# A helical minibinder against an ArsR family regulator

The target is an ArsR family transcriptional regulator from Mycobacteriales: MSGREELLDLADRWAGLFKLLGDPTRLRLLAVMHHRAPGTATVTDLAEATGVRVATASAALRAMEAAGVVSGERVGREVRYTLDNSRIHDVLHHVGFSHDSYSHESLD

The starting design is an 89-residue minibinder: SERLRREARRALEEIERDFREAERLPGAEEAAVLFAALRDLVRNAREAFEADVNEGTFLALRVAVMVSKLFIREYRELVRRLERRARGS

Computed backbone of the complex, before any changes:
Amino acid sequence: MSGREELLDLADRWAGLFKLLGDPTRLRLLAVMHHRAPGTATVTDLAEATGVRVATASAALRAMEAAGVVSGERVGREVRYTLDNSRIHDVLHHVGFSHDSYSHESLD
Amino acid sequence: SERLRREARRALEEIERDFREAERLPGAEEAAVLFAALRDLVRNAREAFEADVNEGTFLALRVAVMVSKLFIREYRELVRRLERRARGS
């Protein structure tokens, strides 16, 4: 594999992540999911935790699911979302994302 | 919030230095679109933070900076590997 081909391969692995992380709503949702047990967060839970409307959270979660970043599982009448992307997990771990900094109480 | 501003300035200065150093490496001209995209990501997070200084916008800035650092690390490793291959027998 040539050096140019290896650069293009690197770009392919990172391009989706760059595009996804340019949206503050997506970042907030990912941060909340990072702190939750896998498969426990509903759209309503995530909307409440991030302070966005349910419709906004739903649209963002569908976009992230289509990009292979989160996975949704239907449990009864609800869809529950899990962060399902190792590179994003690594980013959140590196920023030391262990605090409940997503509470809007701390932002007021 | 003065602490957040100080920490943000330090992180931004560090990542700018990292970008400039990485952009001097071999092949950086061919990766220019990727470096431009990362610089845009950091700039957008910086502008959001400066417009509303709080923990949420600071978090977004920290994520943008960390993504950039991780990409630059992979890029440096790629360059080192290619240089070793060029010198290998």

The site is largely helical and hydrophobic. The target's Leu7, Leu10, Ala11, Trp14, Phe18 and Leu21 form a nonpolar stripe, joined by Leu27, Val91 and Val95 and bordered by charged residues such as Glu6 and Arg87. The binder lays its helix 3 along this surface, with helix 2 alongside.

All structures and binding changes here are computed predictions, not laboratory measurements. Each variant is made from, and compared with, the baseline, meaning the best design up to that point.

## The hydrophobic centre

V63K puts lysine in place of a helix 3 valine that nestles against the target's Leu21, Leu27 and Val91. The mutation is predicted to impair binding. No reliable bound arrangement emerges, but a likely cause is the cost of stripping water from a charged group among nonpolar side chains.

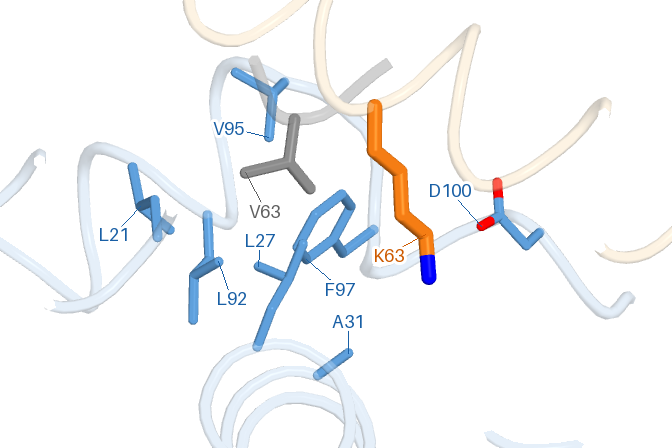
V63K, with the old side chain in gray, the new one in orange and target residues, including Leu21, Leu27 and Val95, in blue. These views use one predicted model apiece and draw its polar contacts as dashes; the text counts only contacts that most of the models share.

F71G removes a helix 3 aromatic ring that lies against the target's Leu10, Trp14 and Phe18. The modelled interface deteriorates, and the binder's placement becomes uncertain. Glycine probably leaves this surface uncovered, and its flexibility may also weaken the helix.

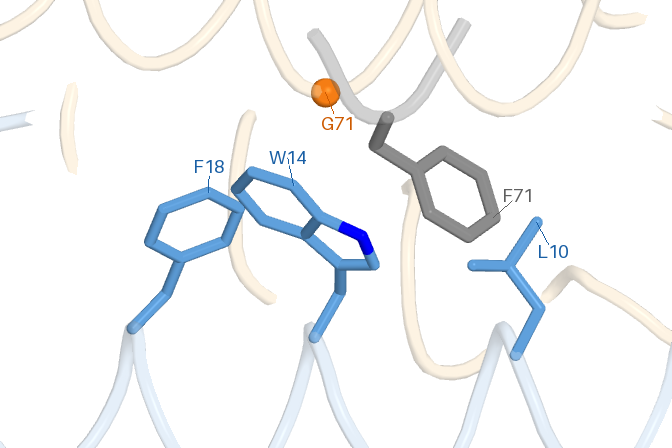
F71G beside the target's Leu10, Trp14 and Phe18.

L70Y and F71E together replace that same ring and its neighbour Leu70, which touches the target's Trp14 and Val91. This variant comes out far behind in the prediction, with no dependable structure to inspect. Burying a carboxylate at position 71 is a plausible cause, although its effect cannot be separated from the tyrosine's.

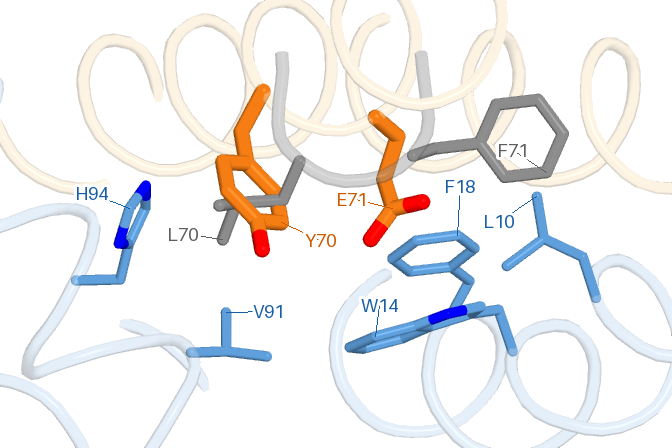
L70Y and F71E with the target's Leu10, Trp14, Phe18, Val91 and His94.

On helix 2, L38F enlarges a leucine that rests on the target's Phe18. The change is predicted to be deleterious, and the binder cannot be placed with confidence. Since phenylalanine keeps the position hydrophobic, the difficulty may be a lack of room for a rigid ring.

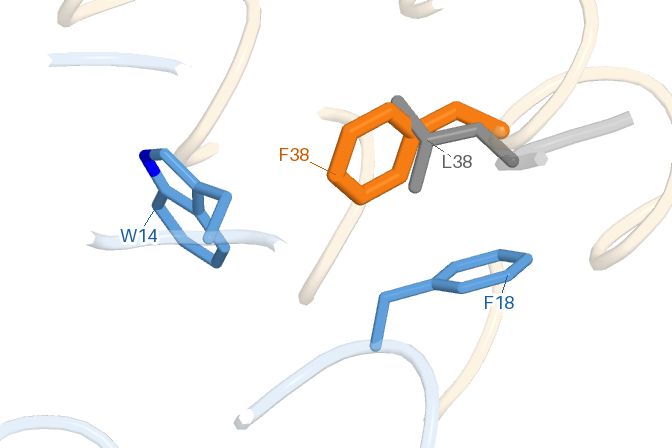
L38F near the target's Trp14 and Phe18.

## Along the face of helix 3

Y75M exchanges a tyrosine touching the target's Leu7 and Leu10 for methionine. It is predicted to be neutral, so the starting design remains the baseline. Met75 keeps only Leu7, while the binder's Leu78 picks up Leu10. Other contacts also come and go, and the gains and losses may simply offset each other.

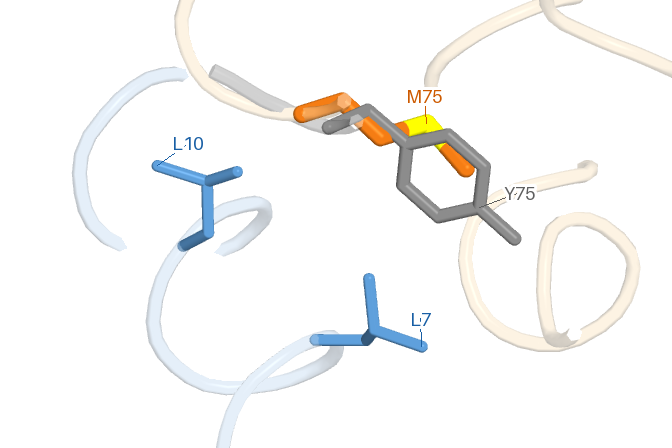
Y75M with the target's Leu7 and Leu10.

V67A trims a valine surrounded by the target's Trp14, Phe18, Leu21 and Val91. The modelled interface improves, and V67A enters the baseline. Alanine only grazes those residues. Elsewhere, the binder's Glu30 and Leu78 gain contact with the target's Arg4 and Leu10, respectively, while polar links to the target's Arg13 and Met1 disappear. The smaller side chain may let the helix settle more comfortably, and alanine also favors helical structure more than valine does.

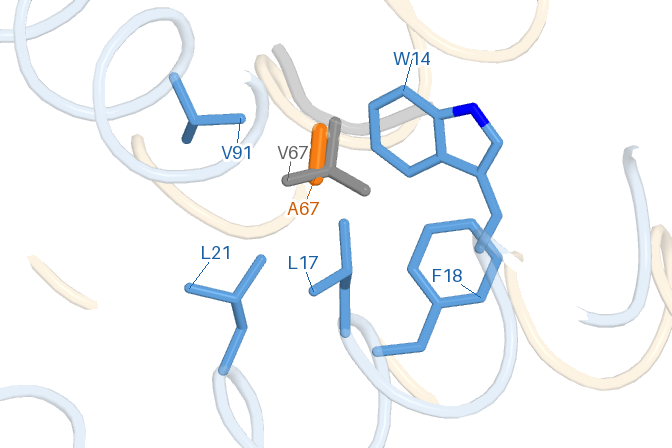
V67A among the target's Trp14, Leu17, Phe18, Leu21 and Val91.

A60R introduces a long, charged side chain where alanine just brushes the target's Leu27. The mutation is predicted to be harmless but brings no gain, and it is not kept. Arg60 makes only glancing contact with the target's Gly22, Pro24 and Leu27, which suggests a rim position where the charge can stay in water.

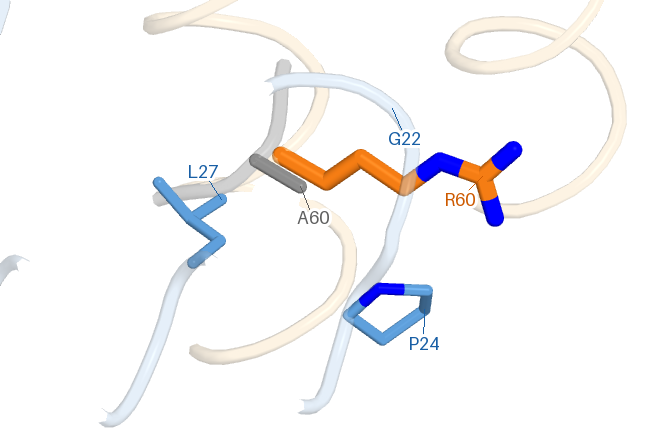
A60R near the target's Gly22, Pro24 and Leu27.

## The helix 2 flank and the target's N-terminal end

L38K and R85M alter a leucine that contacts the target's Phe18 and an arginine that forms a salt bridge with its Glu6. The pair is predicted to be very harmful, and no trustworthy complex results. Lysine would bring a long, charged chain to a nonpolar patch, and methionine cannot preserve the salt bridge. Either or both could be responsible.

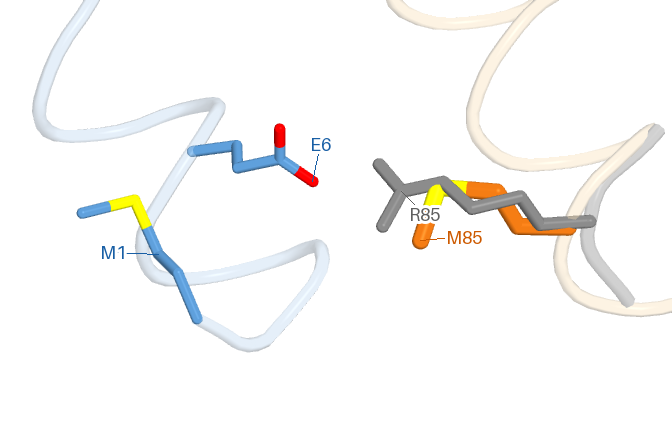
R85M, laid onto the baseline's pose, with the target's Met1 and Glu6.

L34G removes a helix 2 side chain touching the target's Ala11 and Phe18, while Y75F takes the hydroxyl off the ring against its Leu7 and Leu10. The variant comes out ahead in the prediction, and both mutations join V67A in the baseline. Gly34 scarcely reaches Ala11, and Phe75 retains Leu7. The binder's Glu30, Ala37 and Leu41 gain contact with the target's Leu7, Phe18 and Leu21, respectively, although Glu30 loses a salt bridge to Arg4 and Phe71 parts from Phe18. Less bulk may let helix 2 lie closer, but neither mutation can be credited alone.

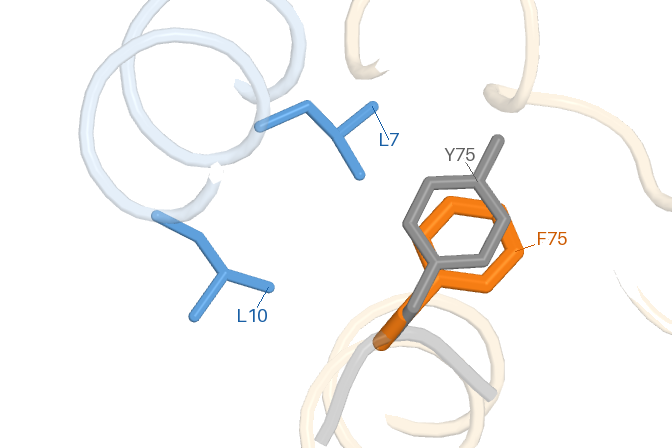
Y75F with the target's Leu7 and Leu10.

## The polar contacts and neighbouring packing

R62E and E74V change polar residues on helix 3. Arg62 leans on the target's Val95 and hydrogen-bonds to its backbone. Glu74 lies against the target's Leu10, Trp14 and Arg87, with a hydrogen bond to Trp14 and a salt bridge to Arg87. The modelled interface deteriorates sharply. Glu62 merely skims the target's Tyr102, Val74 keeps only Leu10, and the binder's Met66 separates from the target's Val91. The lost polar bonds probably explain much of the decline, though each position's share is unknown.

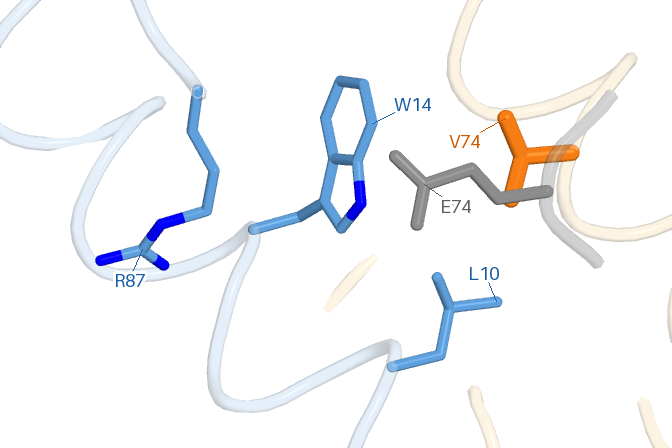
E74V with the target's Leu10, Trp14 and Arg87.

Near the end of helix 3, L82F replaces a leucine that meets the target's Gly3 and Leu7. It is predicted to impair binding. The ring keeps these partners and adds the target's Glu6, while the binder's distant Val63 loses touch with the target's Val95. The local contacts do not explain the result.

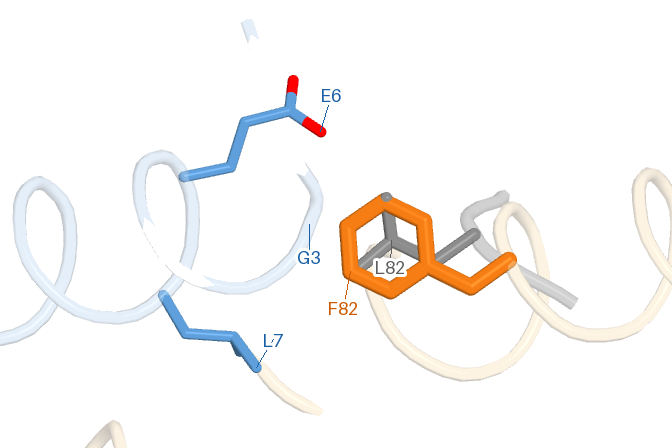
L82F beside the target's Gly3, Glu6 and Leu7.

R62F and V79W put aromatic rings in place of the arginine bonded to the target's Val95 and a valine that hardly reaches its Leu7. This variant falls far behind in the prediction. Phe62 still touches Val95 but cannot donate the hydrogen bond, and Trp79 finds no consistent partner. The binder's Glu30 regains its salt bridge to the target's Arg4, while Met66 again loses the target's Val91. Packing alone may be insufficient at position 62, although the tryptophan could also contribute.

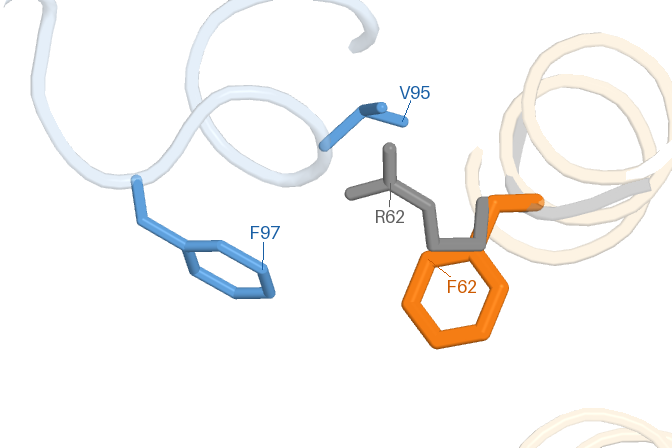
R62F with the target's Val95 and Phe97.

R62K and L70Y change the same arginine along with a leucine now contacting the target's Trp14, Asp90 and Val91. The combination is predicted to be deleterious. Both new residues keep their packing partners, and the binder's Leu59 gains the target's Phe97, but the hydrogen bond to Val95 is absent. Positive charge may be no substitute for arginine's reach and geometry, or tyrosine may fit less well than leucine.

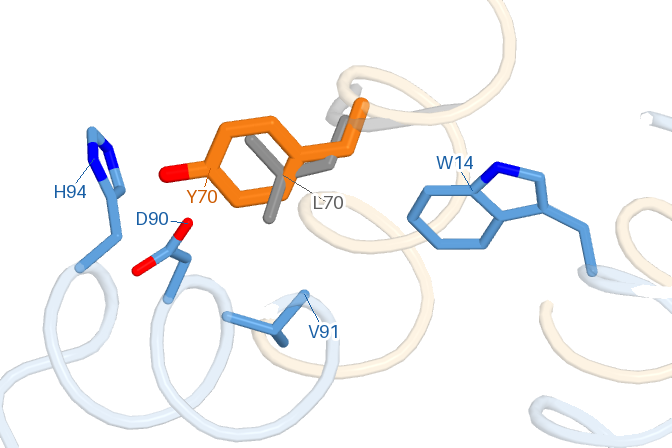
L70Y among the target's Trp14, Asp90, Val91 and His94.

## Around the target's Trp14

A37I enlarges a helix 2 alanine against the target's Phe18, and F71D replaces the ring touching its Leu10 and Trp14. Together they are predicted to impair binding severely, leaving the bound arrangement unresolved. Aspartate, like glutamate before it, probably suits this nonpolar patch poorly, and isoleucine may add crowding.

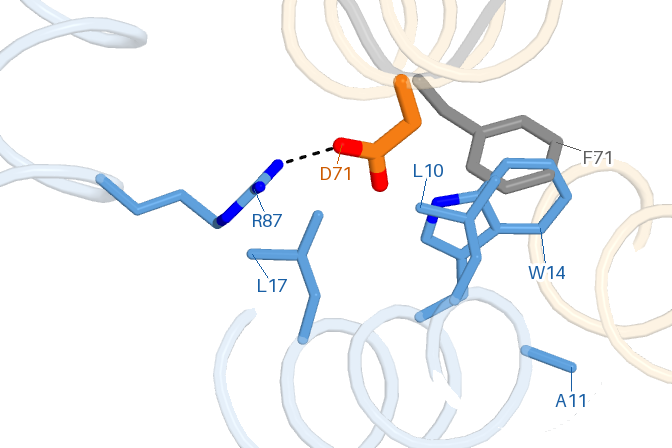
F71D with the target's Leu10, Ala11, Trp14, Leu17 and Arg87.

L70M and F71M substitute methionine for the leucine on the target's Trp14, Asp90 and Val91 and for the phenylalanine on its Leu10 and Trp14. The variant comes out behind in the prediction. Met70 preserves the leucine's contacts, whereas Met71 holds only Trp14. This suggests that shape matters as well as hydrophobicity at one or both positions.

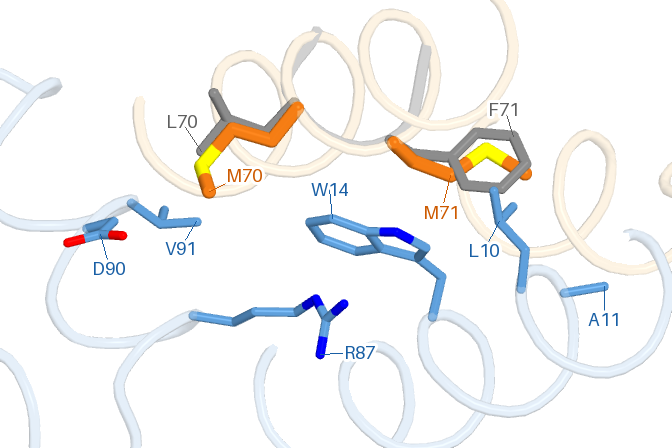
L70M and F71M with target residues including Leu10, Trp14, Asp90 and Val91.

E74W changes only the glutamate that touches the target's Leu10 and bonds to its Trp14 and Arg87. The modelled interface deteriorates greatly. Trp74 makes just a faint contact with Leu10 and both polar bonds vanish, although the binder's Ala67 gains the target's Val91. This single mutation shows that position 74 matters in its own right, probably because a carboxylate can pair with an arginine while accepting a hydrogen bond from an indole.

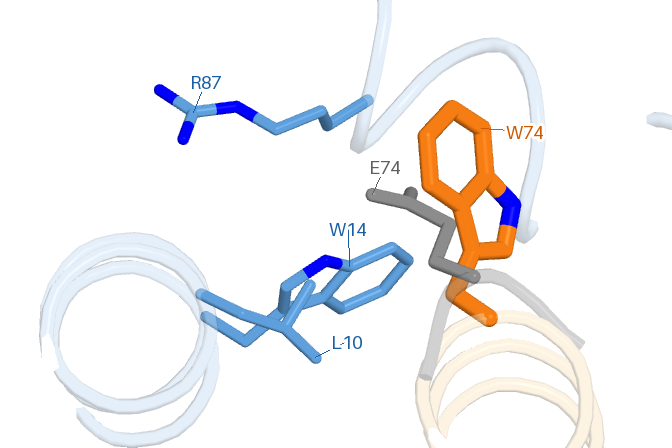
E74W beside the target's Leu10, Trp14 and Arg87.

## The face of helix 2

L38G removes a leucine side chain that, in the present baseline, has no persistent contact with the target. The mutation is predicted to improve binding greatly and is carried forward. Gly38 itself only brushes the target's Phe18, but helix 3 responds: Ala67 now rests on Phe18 and Val91, and Phe71 regains Phe18 while giving up Leu10. The leucine may have hindered close seating of the central surface. Limited room would also fit the earlier results with phenylalanine and lysine here.

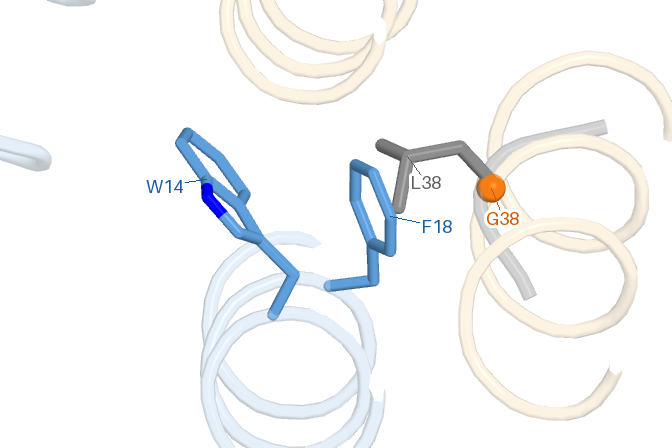
L38G near the target's Trp14 and Phe18.

A31L lengthens a binder alanine that lightly touches the target's Leu7 and Ala11. It is predicted to be neutral, and the baseline stands. Leu31 engages both residues more fully and the binder's Glu30 reaches the target's Leu8, but the binder's Val33 loses Ala11. The new packing seems to displace existing contact with little net benefit.

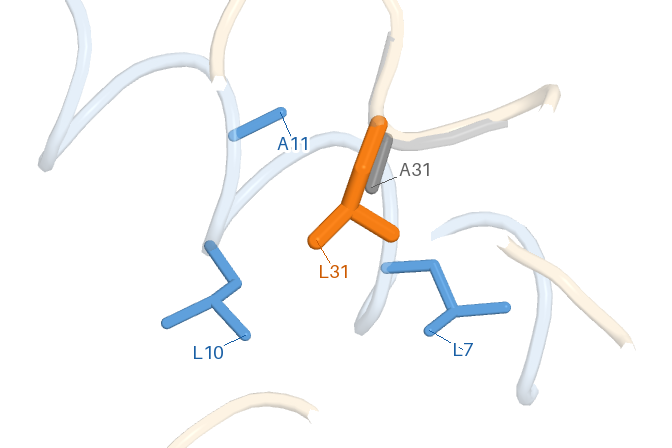
A31L with the target's Leu7, Leu10 and Ala11.

## The interface as a whole

The best design carries L34G, L38G, V67A and Y75F. It comes out far ahead of the start in the prediction, with a confidently modelled interface.

Its sequence is: SERLRREARRALEEIERDFREAERLPGAEEAAVGFAAGRDLVRNAREAFEADVNEGTFLALRVAVMASKLFIREFRELVRRLERRARGS

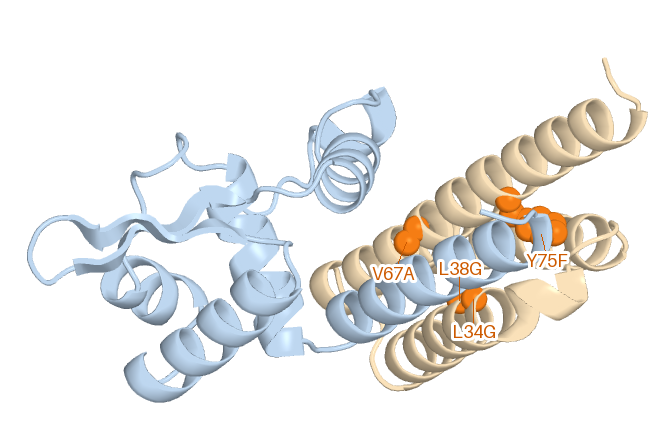
The whole final complex, with the target in pale blue, the binder in pale orange and side chains that differ from the start as orange spheres.

Against this target, the predictions favor a hydrophobic helix 3 face with specific polar bonds at its edges. The binder's Val63, Met66, Leu70 and Phe71 cover the centre, where the evidence best supports a nonpolar residue at 63 and an aromatic ring at 71. Phe75, Leu78 and Leu82 continue the face over the target's Leu7. Glutamate is favored at 74, to engage the target's Trp14 and Arg87. Arginine appears preferable at 62, to reach the backbone of the target's Val95, although it is only ever replaced alongside another mutation.

Near the target's Phe18, the predictions favor small binder residues: alanine at 67, glycine at 38 and possibly glycine at 34, whose effect is not separated from that of Y75F. Positions 31, 60 and 75 tolerate the substitutions tried. The changes to avoid are charge in the hydrophobic centre, loss of the ring at 71 or the polar bonds at 62 and 74, and extra bulk at 38 or 82.